Redesigning a minibinder against a ribonuclease P protein

A leucine projecting from a short helix marked the binding site on the target, the ribonuclease P protein component from unclassified Gammaproteobacteria. Together with a phenylalanine and neighbouring strand residues, it formed a hydrophobic patch rimmed by serines and basic side chains, which an 82-residue minibinder covered with two helices. All structures and binding outcomes here were computed, and none came from an assay.

Target sequence: MLYKFQPYRRLKKNKDFRSVLSKSQKVSQAYLLAVYQTNDRPNARLGVAVSKRVAKLAVARNRIKRVIRESFRLSQNQLPTIDIVVIVRSEGGNADKKRLRETIDKLWKKLTVPLQLP

Starting binder: QDFEFPAAAGTPEYRRIMRRHRRLIRRLMRVFLRYNGSPEEEDPELAGLSDDEIEERLFRLLDERDEIMQEMYELDERARRQ

A model of the two together, with the target as the first chain:
């Protein structure tokens, strides 16, 4: 492999964040907000935003992002093909790793659309 | 669908609402980049704001975005009935 590819795709460019943030589709679960739109790719992509208000230390912010990214990696086959930005509100700074994981797992379930029957 | 407003698209009101939307999204992106710790920052409008104020502004802008899209949805419905 010329480039080691992670199991999921990350939103990397500012234009991608701009595109997702311009949409009105949102879902909330506790202190997590997902803003999302459908994409034309074979898979979902994730961006995560964690401010200094949530956690002052960069290592703490990266730990929060890692929990969310790992949950996404494990859930991505159940998600529609959407670009998602997960924004962590300041209330999330008090959450431990287990509670954060439970919260984000519930958020993914809100993004899973059941099959419609005729 | 997503942002598609075919009945509204021919009206002057549509263009005015879309201009407001574009301006708001530019502000939203500046606030979002600061919120997420972007190193370039130096936005004079944001320089004096605390992290609390940045977070509050981010969520206010997301609500305003939803309001603008609701205006567009209502315009499209009115234009469709004509």
């Amino acid at each position: 492999m010329l480039y080691k590819f992670q199991p999921y795709r990350r939103l990397k460019k500012n234009k991608d964040f701009r595109s997702v943030l311009s949409k009105s589709q949102k879902v909330s679960q506790a202190y997590l907000l997902a803003v999302y739109q459908t994409n034309d790719r074979p898979n979902a992509r994730l961006g995560v935003a964690v401010s200094k208000r949530v956690a002052k230390l960069a290592v703490a912010r990266n730990r929060i992002k890692r929990v969310i990214r790992e949950s996404f990696r494990l859930s991505q086959n159940q998600l529609p093909t959407i670009d998602i930005v997960v924004i962590v509100r300041s209330e999330g700074g008090n959450a431990d790793k287990k509670r954060l994981r439970e919260t984000i797992d519930k958020l993914w379930k809100k993004l899973t659309v059941p099959l419609q029957l005729p | 669908q997503d942002f598609e407003f075919p009945a509204a698209a021919g009206t002057p009101e549509y263009r005015r609402i879309m201009r407001r939307h574009r301006r708001l999204i530019r502000r939203l992106m500046r606030v979002f980049l600061r919120y997420n710790g972007s190193p370039e920052e130096e936005d004079p409008e944001l320089a004096g704001l605390s992290d609390d104020e940045i977070e509050e502004r981010l969520f206010r802008l997301l609500d305003e975005r939803d309001e603008i899209m609701q205006e567009m949805y209502e315009l499209d419905e009115r234009a469709r009935r004509q």

Each step made replacements in the best design so far, called the parent, and was compared with it.

Step 1. L28F and L33A, both in the binder's first helix, sharply reduced predicted binding. Phe28 still lay against target Leu21, as the leucine had, while Ala33 lost a marginal contact with target Asn14. These modest differences did not explain so large a loss, and the parent stayed.

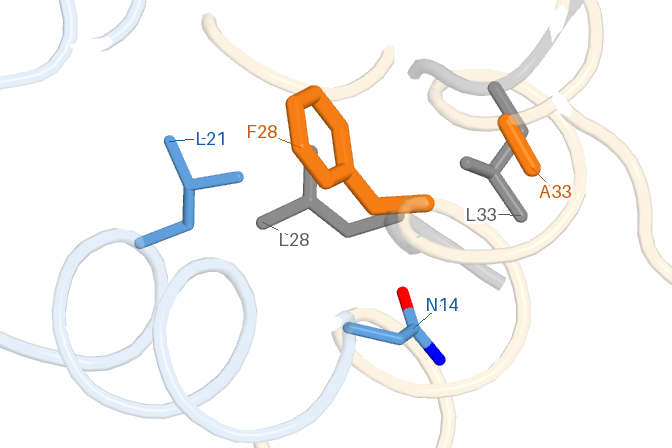
L28F and L33A beside target Asn14 and Leu21, with old side chains gray, new ones orange and target residues blue. Here and below, any dashes link polar atoms that lie close in one sampled model; a bond that most other predictions lack is treated as absent in the text.

Step 2. R22Q and R26A, in the first helix, left predicted binding essentially unchanged and were not kept. Both arginines had only grazed target Arg18, and neither successor held a contact, suggesting that these positions contributed little.

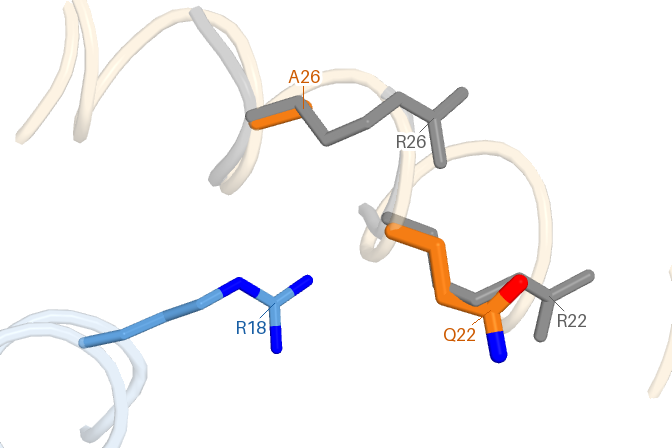
R22Q and R26A near target Arg18.

Step 3. In the second helix, E55Q and L58E were expected to hurt badly. Binder Glu55 had hydrogen-bonded to the side chain and backbone of target Ser90, and binder Leu58 had rested on target Ile87. The variant could not be placed reliably and was dropped. A weaker hydrogen-bond acceptor and a charge beside the hydrophobic patch were both plausible causes.

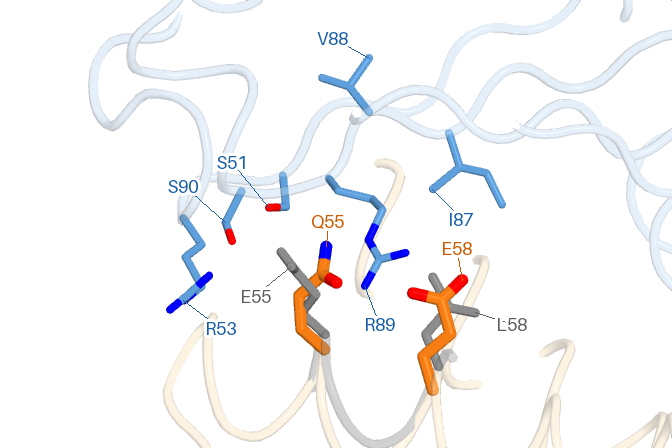
E55Q and L58E overlaid on the parent's pose, with target Ile87 and Ser90.

Step 4. R22Q with L62I, in the second helix, made no appreciable difference to predicted binding, so the parent stood. Gln22 again held no contact. Binder Leu62 had skimmed target Leu21, Lys26, Leu33 and Ile87, whereas isoleucine, similarly sized and nonpolar, settled against target Leu33. Binder Glu55 also came near the like-charged target Glu91.

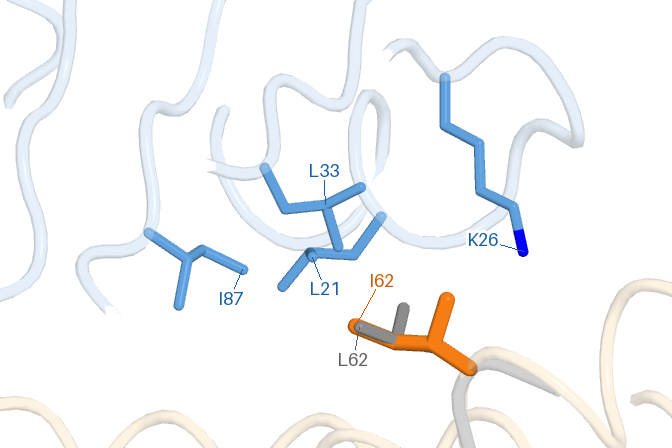
L62I among target Leu21, Lys26, Leu33 and Ile87.

Step 5. Pairing E55Q with L58Y greatly reduced predicted binding. The parent's contacts with target Ser90 and Ile87 gave way to an uncertain placement, and the pair was discarded. Tyrosine may have been too bulky, but E55Q, shared with step 3, could have explained both losses.

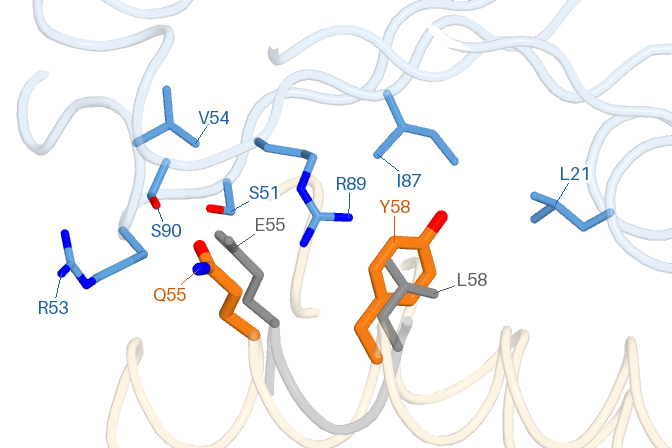
E55Q and L58Y near target Ile87, Arg89 and Ser90.

Step 6. With D52L and E55K in the second helix, predicted binding fell steeply. The replacements removed binder Asp52, which had formed a salt bridge with target Arg53, and reversed the charge facing target Ser90. No dependable complex emerged, perhaps because this basic rim needed acidic partners, and both acids were retained.

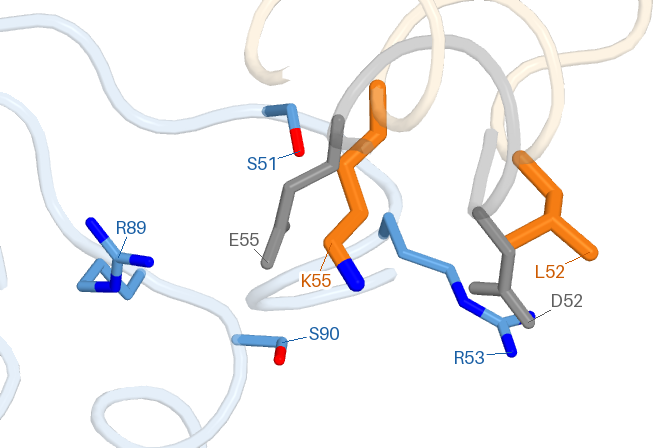
D52L and E55K beside target Arg53 and Ser90.

Step 7. I25Y and L62R, one in each helix, were expected to hurt severely and were rejected. Binder Ile25 had lain against target Arg18 and Ser22, while binder Leu62 bordered the hydrophobic patch. The variant's position was unresolved, leaving an oversized ring or a poorly solvated charge as possible causes.

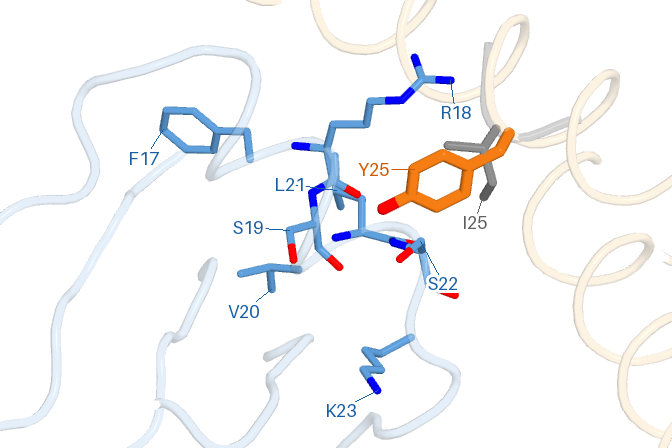
I25Y overlaid on the parent's pose, with target Arg18, Leu21 and Ser22.

Step 8. L62K and R65E, in the second helix, strongly reduced predicted binding. Binder Arg65 had donated hydrogen bonds to the backbone of target Leu21 and Lys23, despite the nearby positive charge of target Lys26. Glutamate could not do that, and lysine put a charge at position 62. Either might explain why this discarded variant found no clear seat.

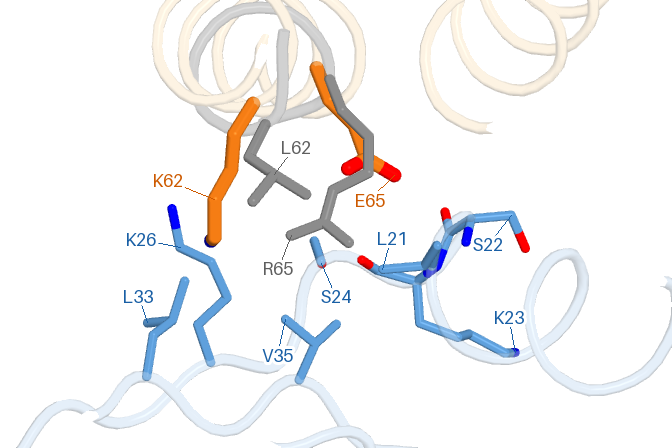
L62K and R65E overlaid on the parent's pose, with target Leu21, Lys23 and Lys26.

Step 9. I25Y with L33H also brought a large reduction in predicted binding, and the parent remained. The old side chains had met target Arg18 and Ser22 and, faintly, Asn14; the new contacts could not be trusted. A second loss involving Tyr25 cast suspicion on the ring without isolating it.

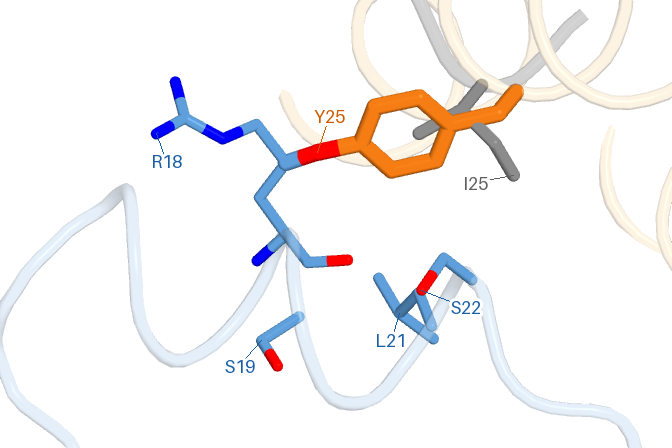
I25Y near target Arg18, Ser19, Leu21 and Ser22.

Step 10. I25M and R65K improved predicted binding, and this variant became the parent. Met25 kept the contacts with target Arg18 and Ser22 and added Leu21, plausibly because its flexible, unbranched chain reached further along the helix. Binder Lys65 retained the backbone hydrogen bond to target Lys23, lost that to Leu21, and no longer sat close to target Lys26. Better packing, less repulsion or both may have helped.

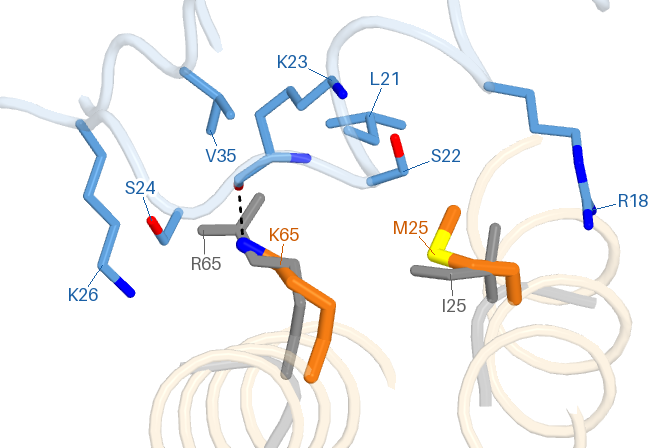
I25M and R65K with target Arg18, Leu21, Ser22, Lys23 and Lys26.

Step 11. E4L, in the binder's N-terminal loop, and M25W cut predicted binding drastically and were set aside. Leucine could not keep Glu4's salt bridge to target Lys23, and tryptophan may have crowded target Arg18, Leu21 and Ser22, where methionine had fitted. No reliable arrangement was found.

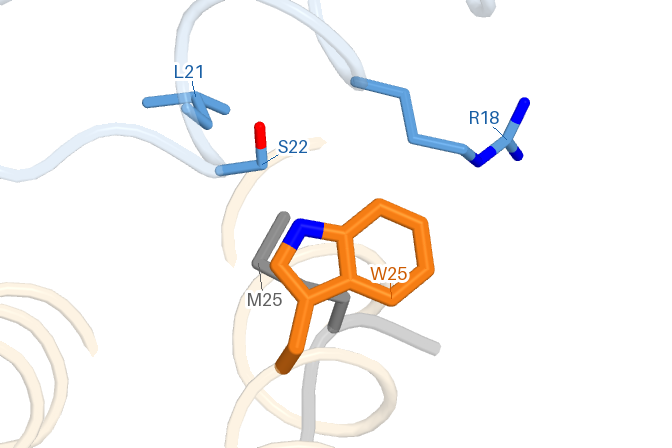
M25W beside target Arg18, Leu21 and Ser22.

Step 12. M25I and K65F were expected to hurt greatly, and neither was kept. The binding geometry became uncertain. Isoleucine had served in the starting design, so phenylalanine seemed the likelier cause, since its ring could not donate lysine's hydrogen bond to the backbone of target Lys23.

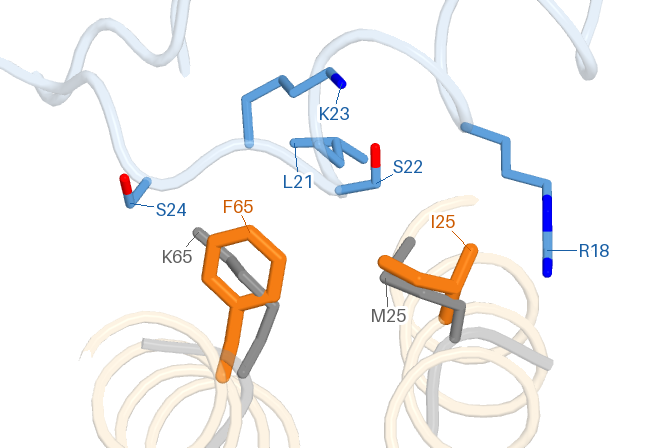
M25I and K65F overlaid on the parent's pose, with target Arg18, Ser22 and Lys23.

Step 13. After R26M and Y35H in the first helix, predicted binding was much reduced. Binder Arg26 had only brushed target Arg18, but Tyr35 had covered target Ala49, Ser51 and Ile87 and hydrogen-bonded to the Val88 backbone. The smaller, more polar histidine probably suited that surface poorly, although the rejected variant gave no trustworthy structure to check.

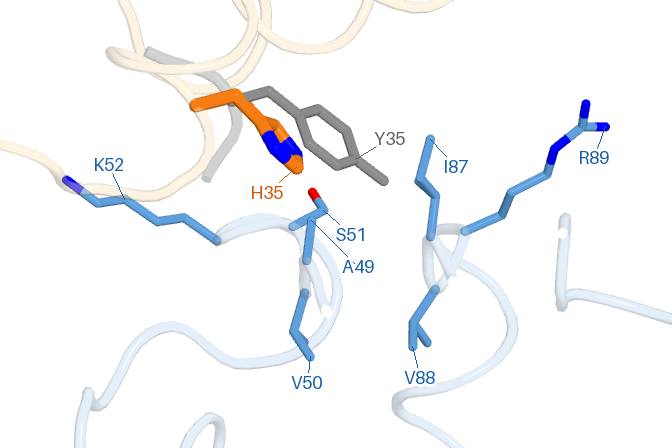
Y35H near target Ala49, Ser51, Ile87 and Val88.

Step 14. L33V and E55K heavily reduced predicted binding and were not adopted. Binder Leu33 had packed against target Asn14 in this parent, and valine scarcely reached it. Lys55 lost glutamate's hydrogen bonds to target Ser51 and Ser90. Every variant altering Glu55 had fared badly, suggesting that the carboxylate mattered, though it was never replaced alone.

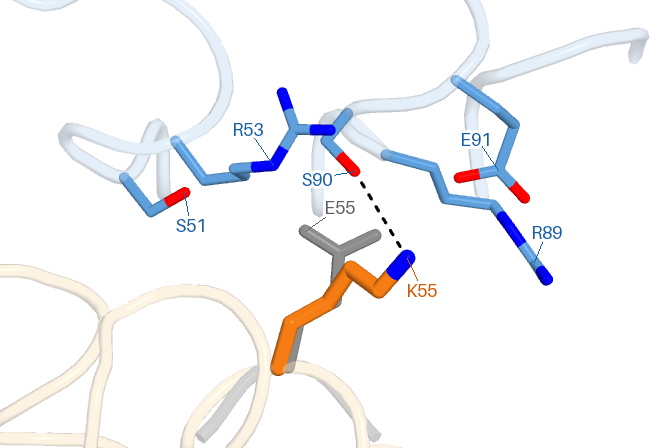
E55K among target Ser51, Arg53, Arg89 and Ser90.

Step 15. L28I and Y73E, one in each helix, left predicted binding about level, so the parent was retained. Ile28 lost steady contact with target Leu21, and Glu73 gave up a glancing contact with target Pro118. Binder Met25 and Phe32 may have covered that leucine well enough.

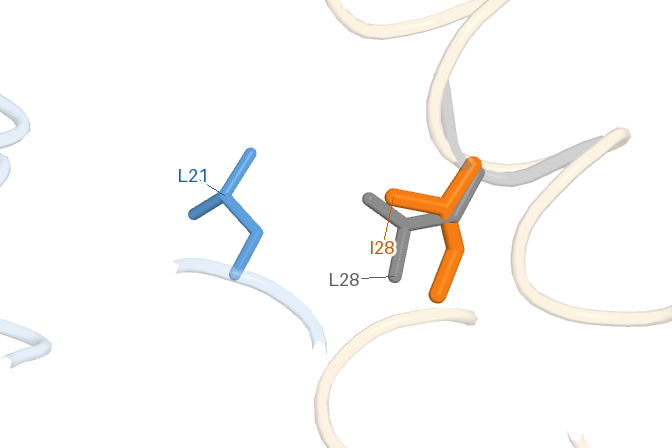
L28I beside target Leu21.

Step 16. E4Q with K65R reduced predicted binding and was dropped. Gln4 traded the salt bridge to target Lys23 for a faint touch on Ser24, while Arg65 hydrogen-bonded to the backbone of target Leu21 and Lys23. The lost charge pair was a reasonable explanation, though arginine's return may have contributed.

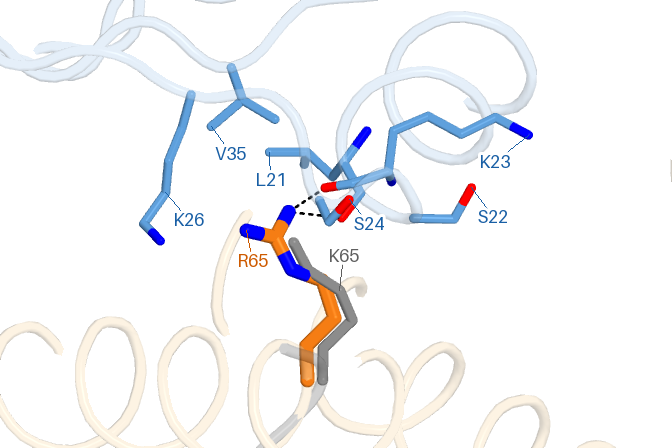
K65R near target Leu21, Ser22, Lys23 and Lys26.

Step 17. Y35F and G37Q, in the first helix and the following loop, were expected to help, and both were carried forward. Phe35 gave up the hydrogen bond to target Val88 but still covered Ala49, Ser51 and Ile87, so the hydroxyl appeared dispensable. Where glycine had hardly met target Lys52, Gln37 lay against it and hydrogen-bonded to target Arg61. Binder Glu40 also gained a hydrogen bond to target Asn14. The wider interface may have explained the gain, but neither replacement was tested alone.

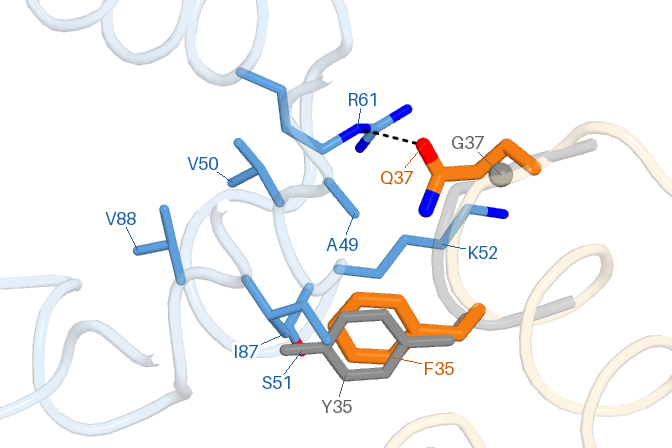
Y35F and G37Q with target Ala49, Ser51, Lys52, Arg61 and Ile87.

The best design came from step 17 and carried I25M, Y35F, G37Q and R65K. Its predicted binding was greatly improved over the start, and its interface was modelled with confidence.

Final binder: QDFEFPAAAGTPEYRRIMRRHRRLMRRLMRVFLRFNQSPEEEDPELAGLSDDEIEERLFRLLDEKDEIMQEMYELDERARRQ

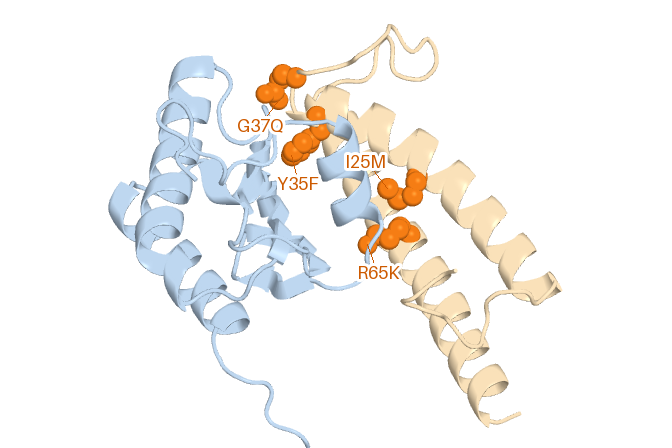
The final complex, with the target pale blue, the binder pale orange and side chains differing from the start as orange spheres.

Overall, the predictions favored a hydrophobic centre on the binder, with Met25, Met29 and Phe32 over target Phe17 and Leu21, and Phe35 and Phe59 around target Ile87. Of these, positions 29, 32 and 59 were never varied. Position 25 seemed to suit a flexible aliphatic chain, and position 35 a six-membered aromatic ring.

Around that centre, the favored design answered the target's rim with acids: binder Glu4 faced Lys23, Asp52 faced Arg53, Asp66 faced Lys26, and Glu55 bonded to Ser51 and Ser90. Binder Lys65 supplied a donor for the target's backbone, and Gln37 a polar reach to target Arg61. Because replacements came in pairs, the cautions remained inferences, but the predictions argued against removing the acids at 4, 52 and 55, placing aromatic rings at 25, 28 or 65, using histidine at 35, or introducing charge at 58 or 62.